# Fitting a nanobody to a carrier domain

The site on this carrier domain-containing protein from Sphaerobacteraceae posed a problem of mixed chemistry. Valine, leucine and methionine lay close to acidic side chains, and covering such a surface means shielding hydrocarbon from water without stranding a charge away from its partners.

Target sequence: MTVDGAVKGPIREWLMANATGGRPVSDDQPLIRDGLLTSLMVVELVMFLEQQFGVVIDDMDVSEENFASIQAIAELVDRKRA

Starting nanobody: QVQLVETGGGLVQTGGSLRLSCKASGRTGSIESMGWFRQAPGKERDFVAKIYFGSDYKTYADSVKGRFTISRDNASNMVYLLMNNLKPEDTAVYYCAALVLSSDENLFSSLKYYWGQGTQVTVSS

Here is the predicted structure of the unmutated complex.
Amino acid sequence: MTVDGAVKGPIREWLMANATGGRPVSDDQPLIRDGLLTSLMVVELVMFLEQQFGVVIDDMDVSEENFASIQAIAELVDRKRA
Amino acid sequence: QVQLVETGGGLVQTGGSLRLSCKASGRTGSIESMGWFRQAPGKERDFVAKIYFGSDYKTYADSVKGRFTISRDNASNMVYLLMNNLKPEDTAVYYCAALVLSSDENLFSSLKYYWGQGTQVTVSS
Repeated sequence: MTVDGAVKGPIREWLMANATGGRPVSDDQPLIRDGLLTSLMVVELVMFLEQQFGVVIDDMDVSEENFASIQAIAELVDRKRA
Repeated sequence: QVQLVETGGGLVQTGGSLRLSCKASGRTGSIESMGWFRQAPGKERDFVAKIYFGSDYKTYADSVKGRFTISRDNASNMVYLLMNNLKPEDTAVYYCAALVLSSDENLFSSLKYYWGQGTQVTVSS
């Protein structure tokens, strides 16, 4: 099973619109370490993920590891969709 | 610093309806979402439904879609769960939860859940 562009694309677009002002974000860029995500942004991102992918992301899912990069977020979404 | 109190639980026959209420008090201006979880005897606590305060976006567990409706009163700190067409499998303690954004020192300690004491719902055959 691969994490395809159907999951990563919407996440990248959200980050470009909300965090980087339209600048490209690579799949493995450290979002938290590089200061691209704030606490409020994580709340908004969780809502976006639930809405976009029809998943539930609860308090056990919200961690630095799971939100470290586009790749990590996409893997979280795939786990919650299974 | 948020306190949640659930009401509205009780005993109901299969096919019946109940409405649960959750009142939030304290520093409620920082609540980002509120929702419901449930725990049946011997089982883990399961997600039921949640509502985001800013957008009014609502999310439901697959097992309750079409039967349960979450809502809030914009003028108060009340969140409701209307439970229709209840089944014995819905028997559980139902907990209200609030996700609060605080001003703690690091990113993920800023996001905290507060929980109510729970209200029993029992659906008889």

All structures and outcomes here came from computation, not experiment. Residues are numbered sequentially along each chain, rather than by an antibody scheme. Mutations were always in the binder, each variant being built on the best design so far, the incumbent.

1. The first variant combined D56->G, Y57->F, L107->I and F108->M. The predicted verdict was a gain, making it the incumbent. The start had no reliable placement on the target. Now F57 in CDR2 lay against target M47 and Q51, while in CDR3, I107 met target T38 and M108 met target V62, S63 and E64. G56 made no lasting contact, though shedding a negative charge may have suited this acidic site.

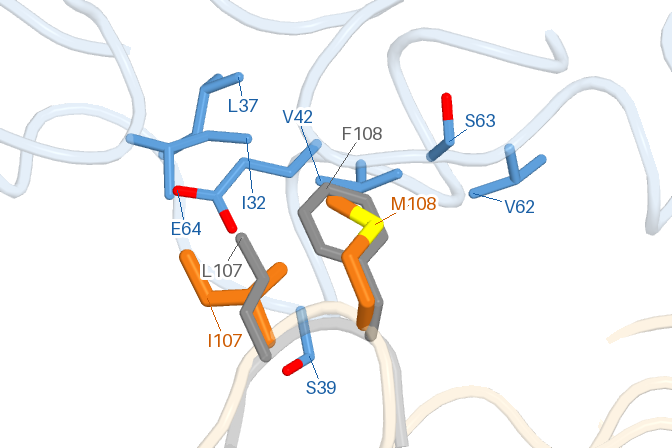
F108->M and L107->I (old side chains gray, new orange) with target residues in blue, including S39, V62, S63 and E64. Only one of the repeated predictions is pictured each time, with dashes for its possible hydrogen bonds; a bond that most other predictions lack is treated as absent in the text.

2. Carrying Y52->N and T59->L, the binder was probably much weaker than the incumbent, which stayed. Y52 had rested on target M47 and hydrogen-bonded to E50, whereas T59 only grazed the target. The variant could not be placed reliably, plausibly because asparagine lacked the ring's reach.

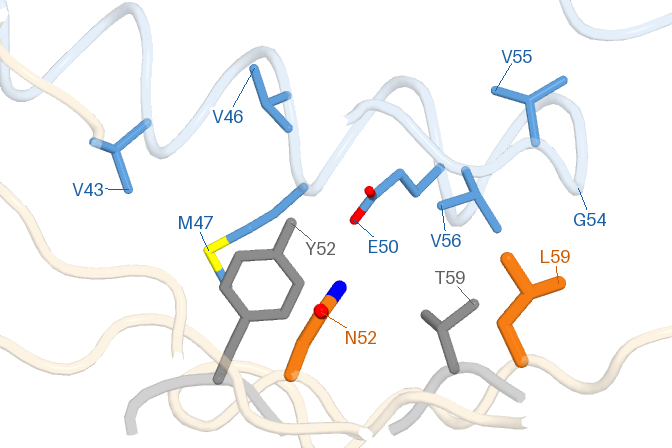
Y52->N and T59->L with target M47, E50 and V56.

3. For S55->V, L99->F, M108->N and Y113->K, expected binding was far weaker than the incumbent's, and the set was dropped. The original residues had touched target M47, V43, the V62–E64 stretch and D59, respectively. No dependable pose remained, and no single mutation could be blamed.

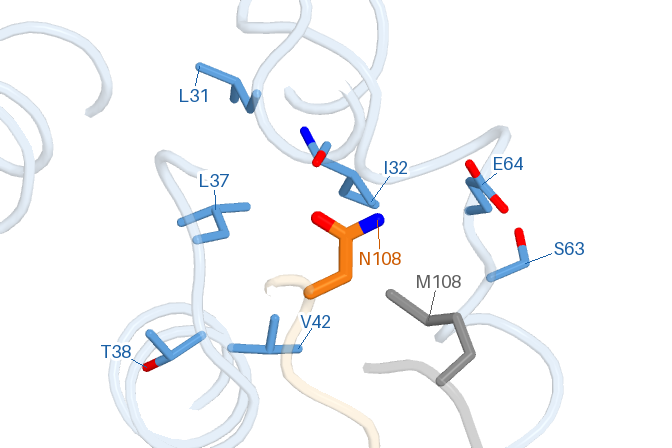
M108->N, overlaid on the incumbent's pose, with target I32, V42, S63 and E64.

4. Together, Y52->H, F57->M, L99->K and I107->V sharply reduced predicted binding and were discarded. All four positions had touched the target, and the pose became uncertain. Putting a charge where L99 had met target V43 was one possible cost.

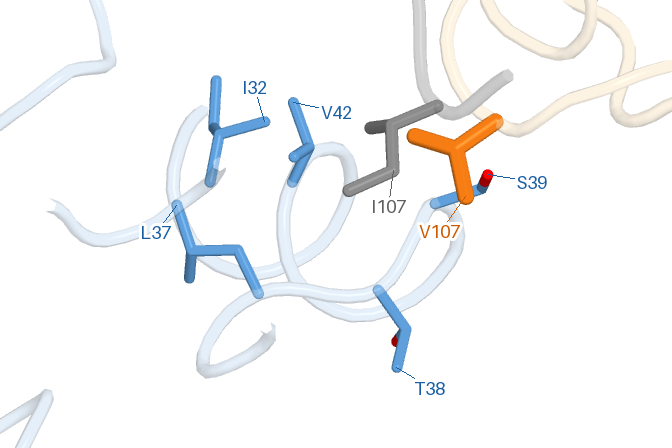
I107->V, overlaid on the incumbent's pose, with target L37, T38 and S39.

5. S55->F was evaluated alone. The computed verdict was a large loss, so serine stayed. It had sat against target M47, and with phenylalanine the binder found no clear placement. Rings often pair well with methionine, but this spot may have lacked room.

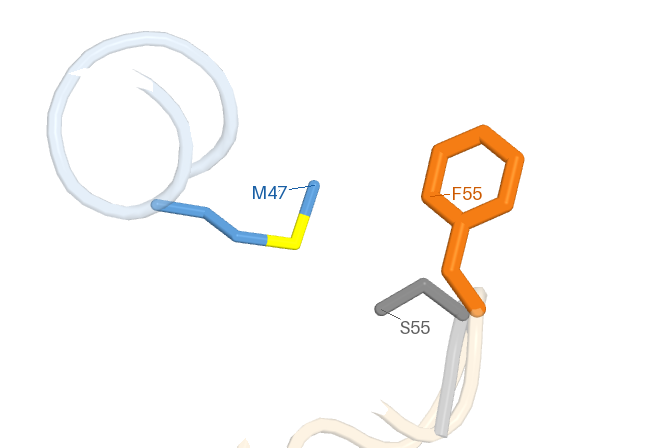
S55->F, overlaid on the incumbent's pose, with target M47.

6. With Y52->W, F57->L, L101->I and Y113->E, the binder was probably weaker than the incumbent, which remained. The old contacts, including L101 against target S39 and L40, gave way to an uncertain pose. Y113 had leaned on target D59, so glutamate there may have been repelled.

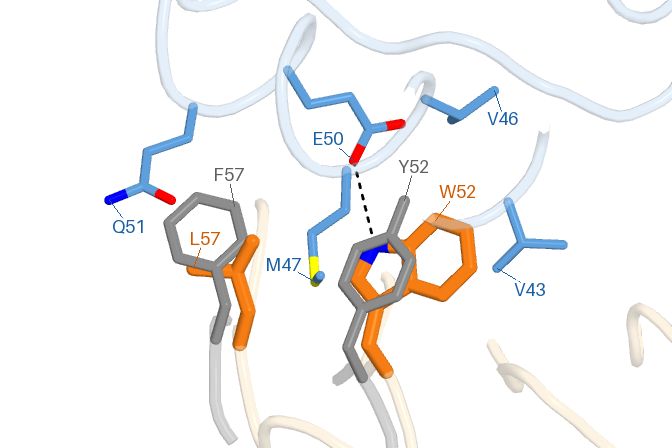
Y52->W and F57->L with target M47, E50 and Q51.

7. For S55->I, F57->L, L99->F and L101->F, expected binding fell far below the incumbent's, and none was kept. L99 had met target V43, and L101 target S39 and L40. Added bulk might have crowded that helix, but there was no trustworthy pose to check.

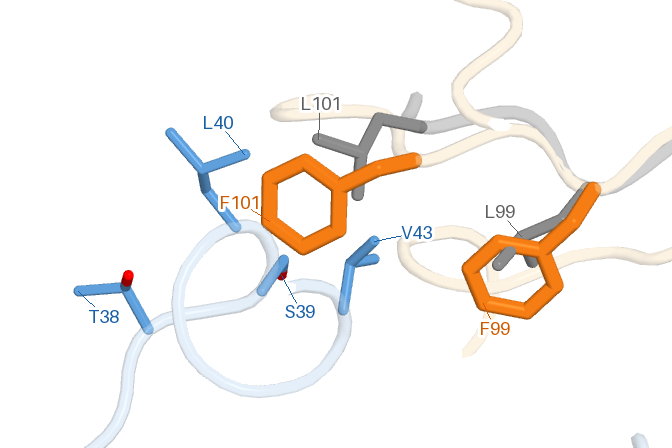
L101->F and L99->F, overlaid on the incumbent's pose, with target S39, L40 and V43.

8. In this binder, L111->I boosted predicted binding and was adopted. Leucine had touched target S39 and V42; isoleucine also reached V43 and V62. Binder M108 gained contact with target V42 too. Since these side chains are isomers, the benefit probably came from shape, with the shifted branch fitting better among the valines.

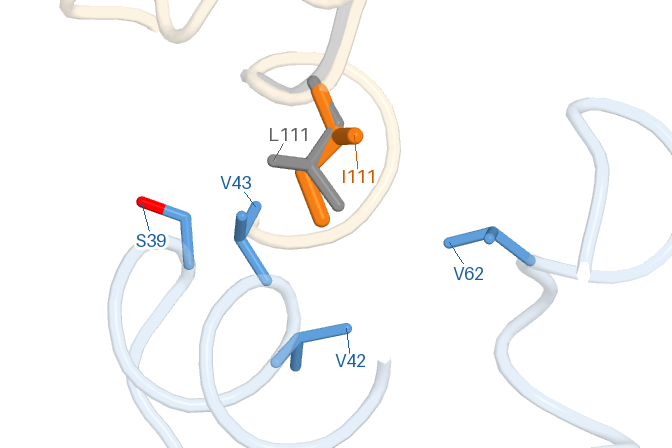
L111->I with target S39, V42, V43 and V62.

9. Next came Y52->W and Y113->F. The predicted verdict was a gain, and both were kept. W52 preserved the hydrogen bond to target E50 while spreading onto V43 and V46, and F113 extended from target D59 to D58 and V62. Elsewhere, binder K50 met target E50 and binder W115 hydrogen-bonded to target D59. Broader coverage apparently outweighed binder F37 leaving target D58, and binder S55 and F57 easing off target M47.

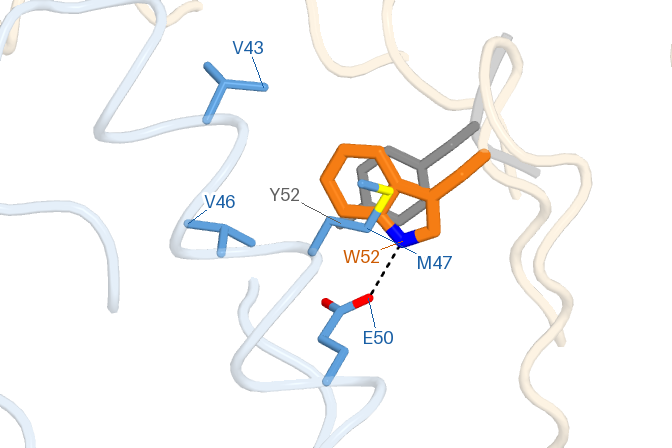
Y52->W with target V43, V46, M47 and E50.

10. Carrying S33->G, S55->G, K58->A and M108->F, the binder was probably much weaker than the incumbent, which stood. The contacts did not explain this well. F108 added target F67, the other mutated positions had little or no contact, and binder W115 lost its hydrogen bond. The glycines may have loosened the loops.

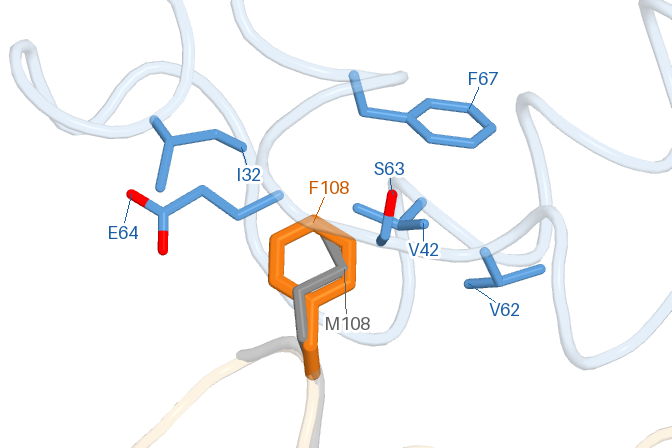
M108->F with target I32, V42, V62 and F67.

11. For F57->T, expected binding was weaker than the incumbent's, so phenylalanine stayed. Its ring had covered target E50 and Q51, which threonine seemed too short to reach. Binder M108 also left target I32, and a new hydrogen bond from binder S110 to target S39 apparently did not compensate.

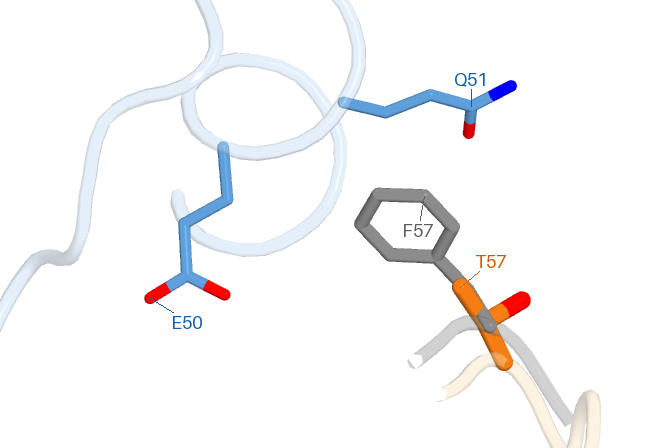
F57->T with target E50 and Q51.

12. Together, E32->Q, G54->S, N106->D and M108->F strengthened predicted binding, giving a new incumbent. Binder Q32 still met target V43, now without a charge. S54 brushed target M47, and D106 had no stable partner. F108 again added target F67, and binder W115 again lost its bond, suggesting that neither event alone explained variant 10.

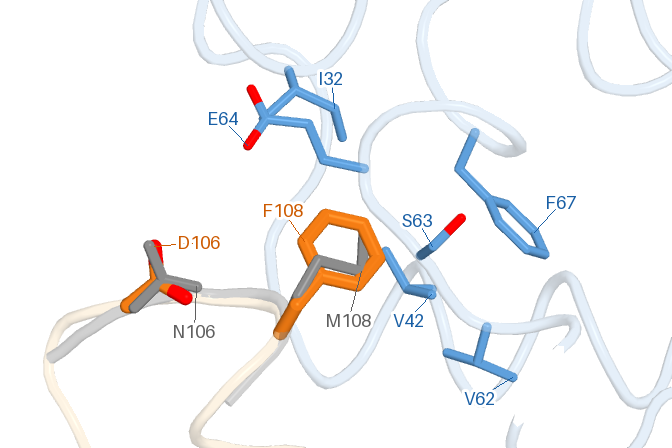
M108->F and N106->D with target I32, V42, V62 and F67.

13. W52->T, S54->P, F108->Y and I111->L were evaluated together. The computed verdict was a large loss, and the incumbent stayed. W52, F108 and I111 had covered the target's valines, and the variant had no credible pose. Removing a ring, burying a hydroxyl, reversing variant 8 or constraining the backbone could each have contributed.

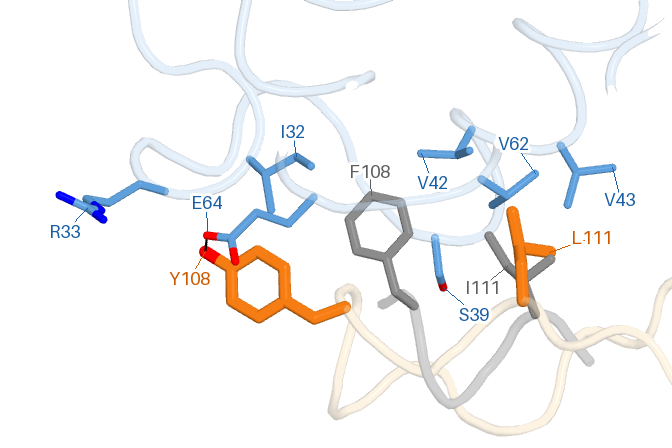
F108->Y and I111->L with target I32, V42, V43 and V62.

14. Carrying E105->T, the binder was probably about as strong as the incumbent, which was retained. Neither side chain held a contact with the target, which likely explained the indifference.

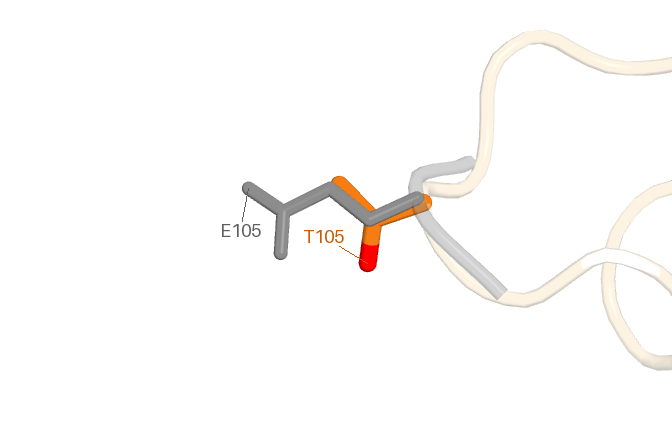
E105->T, with no target residue near enough to draw.

15. For G29->S, S55->N, V100->A and S110->A, expected binding was stronger than the incumbent's, and all were carried forward. The contacts offered little explanation. N55 skimmed target Q51 as well as M47, A110 grazed target S39 as serine had, and binder positions 29 and 100 still had no persistent partner.

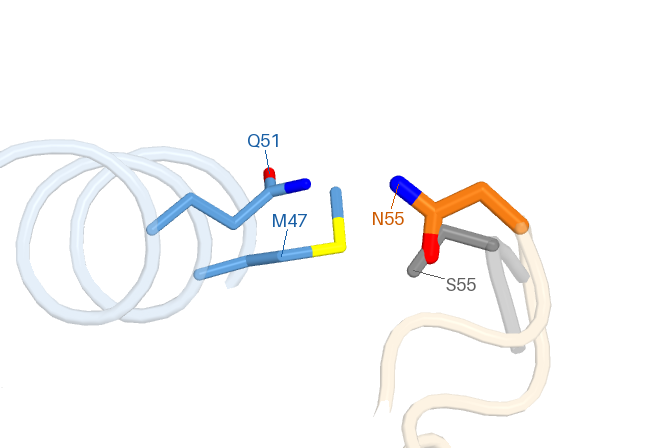
S55->N with target M47 and Q51.

16. In this binder, W52->Y, F57->H, T59->I and F113->N left predicted binding about unchanged and were not adopted. Contacts thinned: binder position 52 gave up target V43 and V46, position 57 target E50, and position 113 target D58 and V62. I59 settled against target E50, perhaps offsetting those losses.

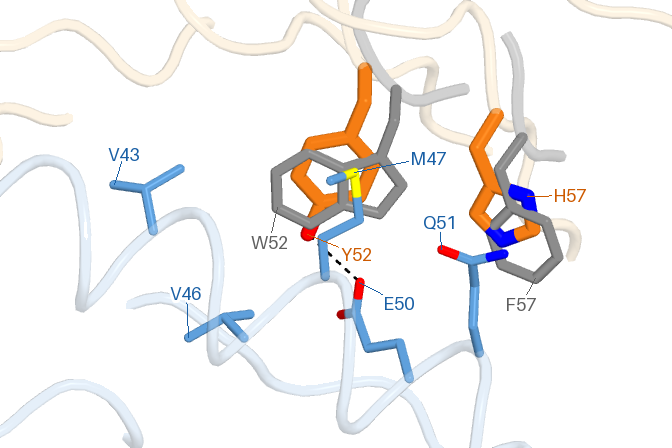
W52->Y and F57->H with target V43, V46, M47, E50 and Q51.

17. F57->H, L101->N, F108->L and F113->L were evaluated together. The predicted verdict was a large loss, and they were discarded. N101 hydrogen-bonded to target S39 but left L40 and V43, while binder L108 retained only target S63 and E64. H57 and L113 also covered less, and binder K50 lost its hydrogen bond to the backbone of target I57. New polar contacts seemingly could not replace the hydrophobic ones.

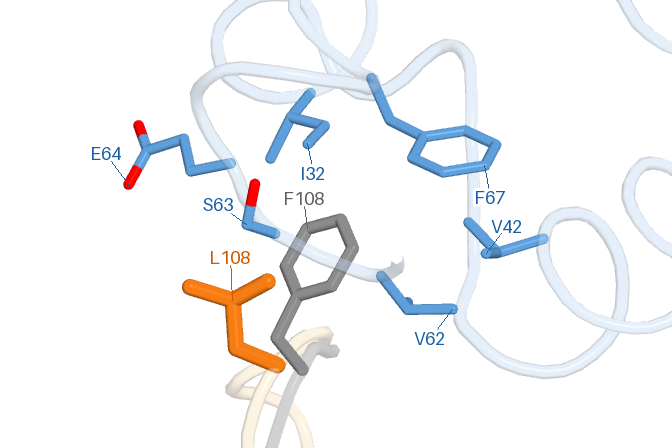
F108->L with target I32, V42, V62, S63, E64 and F67.

The best design overall was variant 15, predicted to bind far better than the start, with a confidently modelled interface.

Final nanobody: QVQLVETGGGLVQTGGSLRLSCKASGRTSSIQSMGWFRQAPGKERDFVAKIWFSNGFKTYADSVKGRFTISRDNASNMVYLLMNNLKPEDTAVYYCAALALSSDEDIFSAIKFYWGQGTQVTVSS

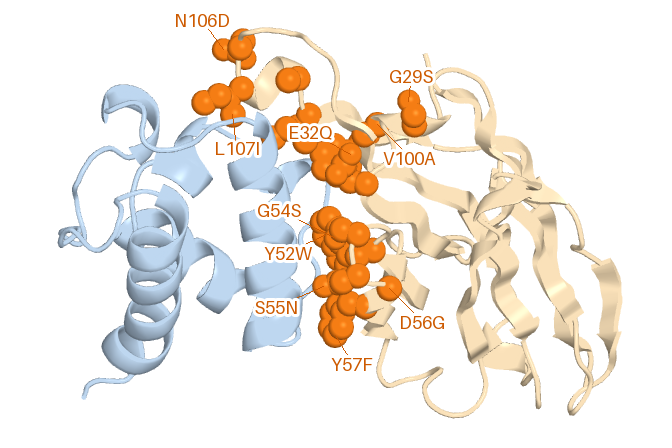
The final complex, with the target pale blue, the binder pale orange and side chains that differ from the start as orange spheres.

The predictions favored a hydrophobic CDR3 over the target's nonpolar patch. That meant leucines at binder positions 99 and 101 against target V43, isoleucine at 111 among target V42, V43 and V62, and phenylalanine at 108 reaching target I32 and F67. At the edges, binder I107 met target T38 and S39, and binder F113 met target D58, D59 and V62. Of these choices, only I111 was tested alone.

In CDR2 they favored rings, with tryptophan or tyrosine at 52 to cover target M47 and hydrogen-bond to E50, and phenylalanine over threonine at 57. Binder K50, never varied, supplied a salt bridge to target E50. They argued against a bulky hydrophobic residue at binder position 55 and, more tentatively because mutations came in groups, against small residues at 52, polar ones at 99, 101 or 108, and charges at 113.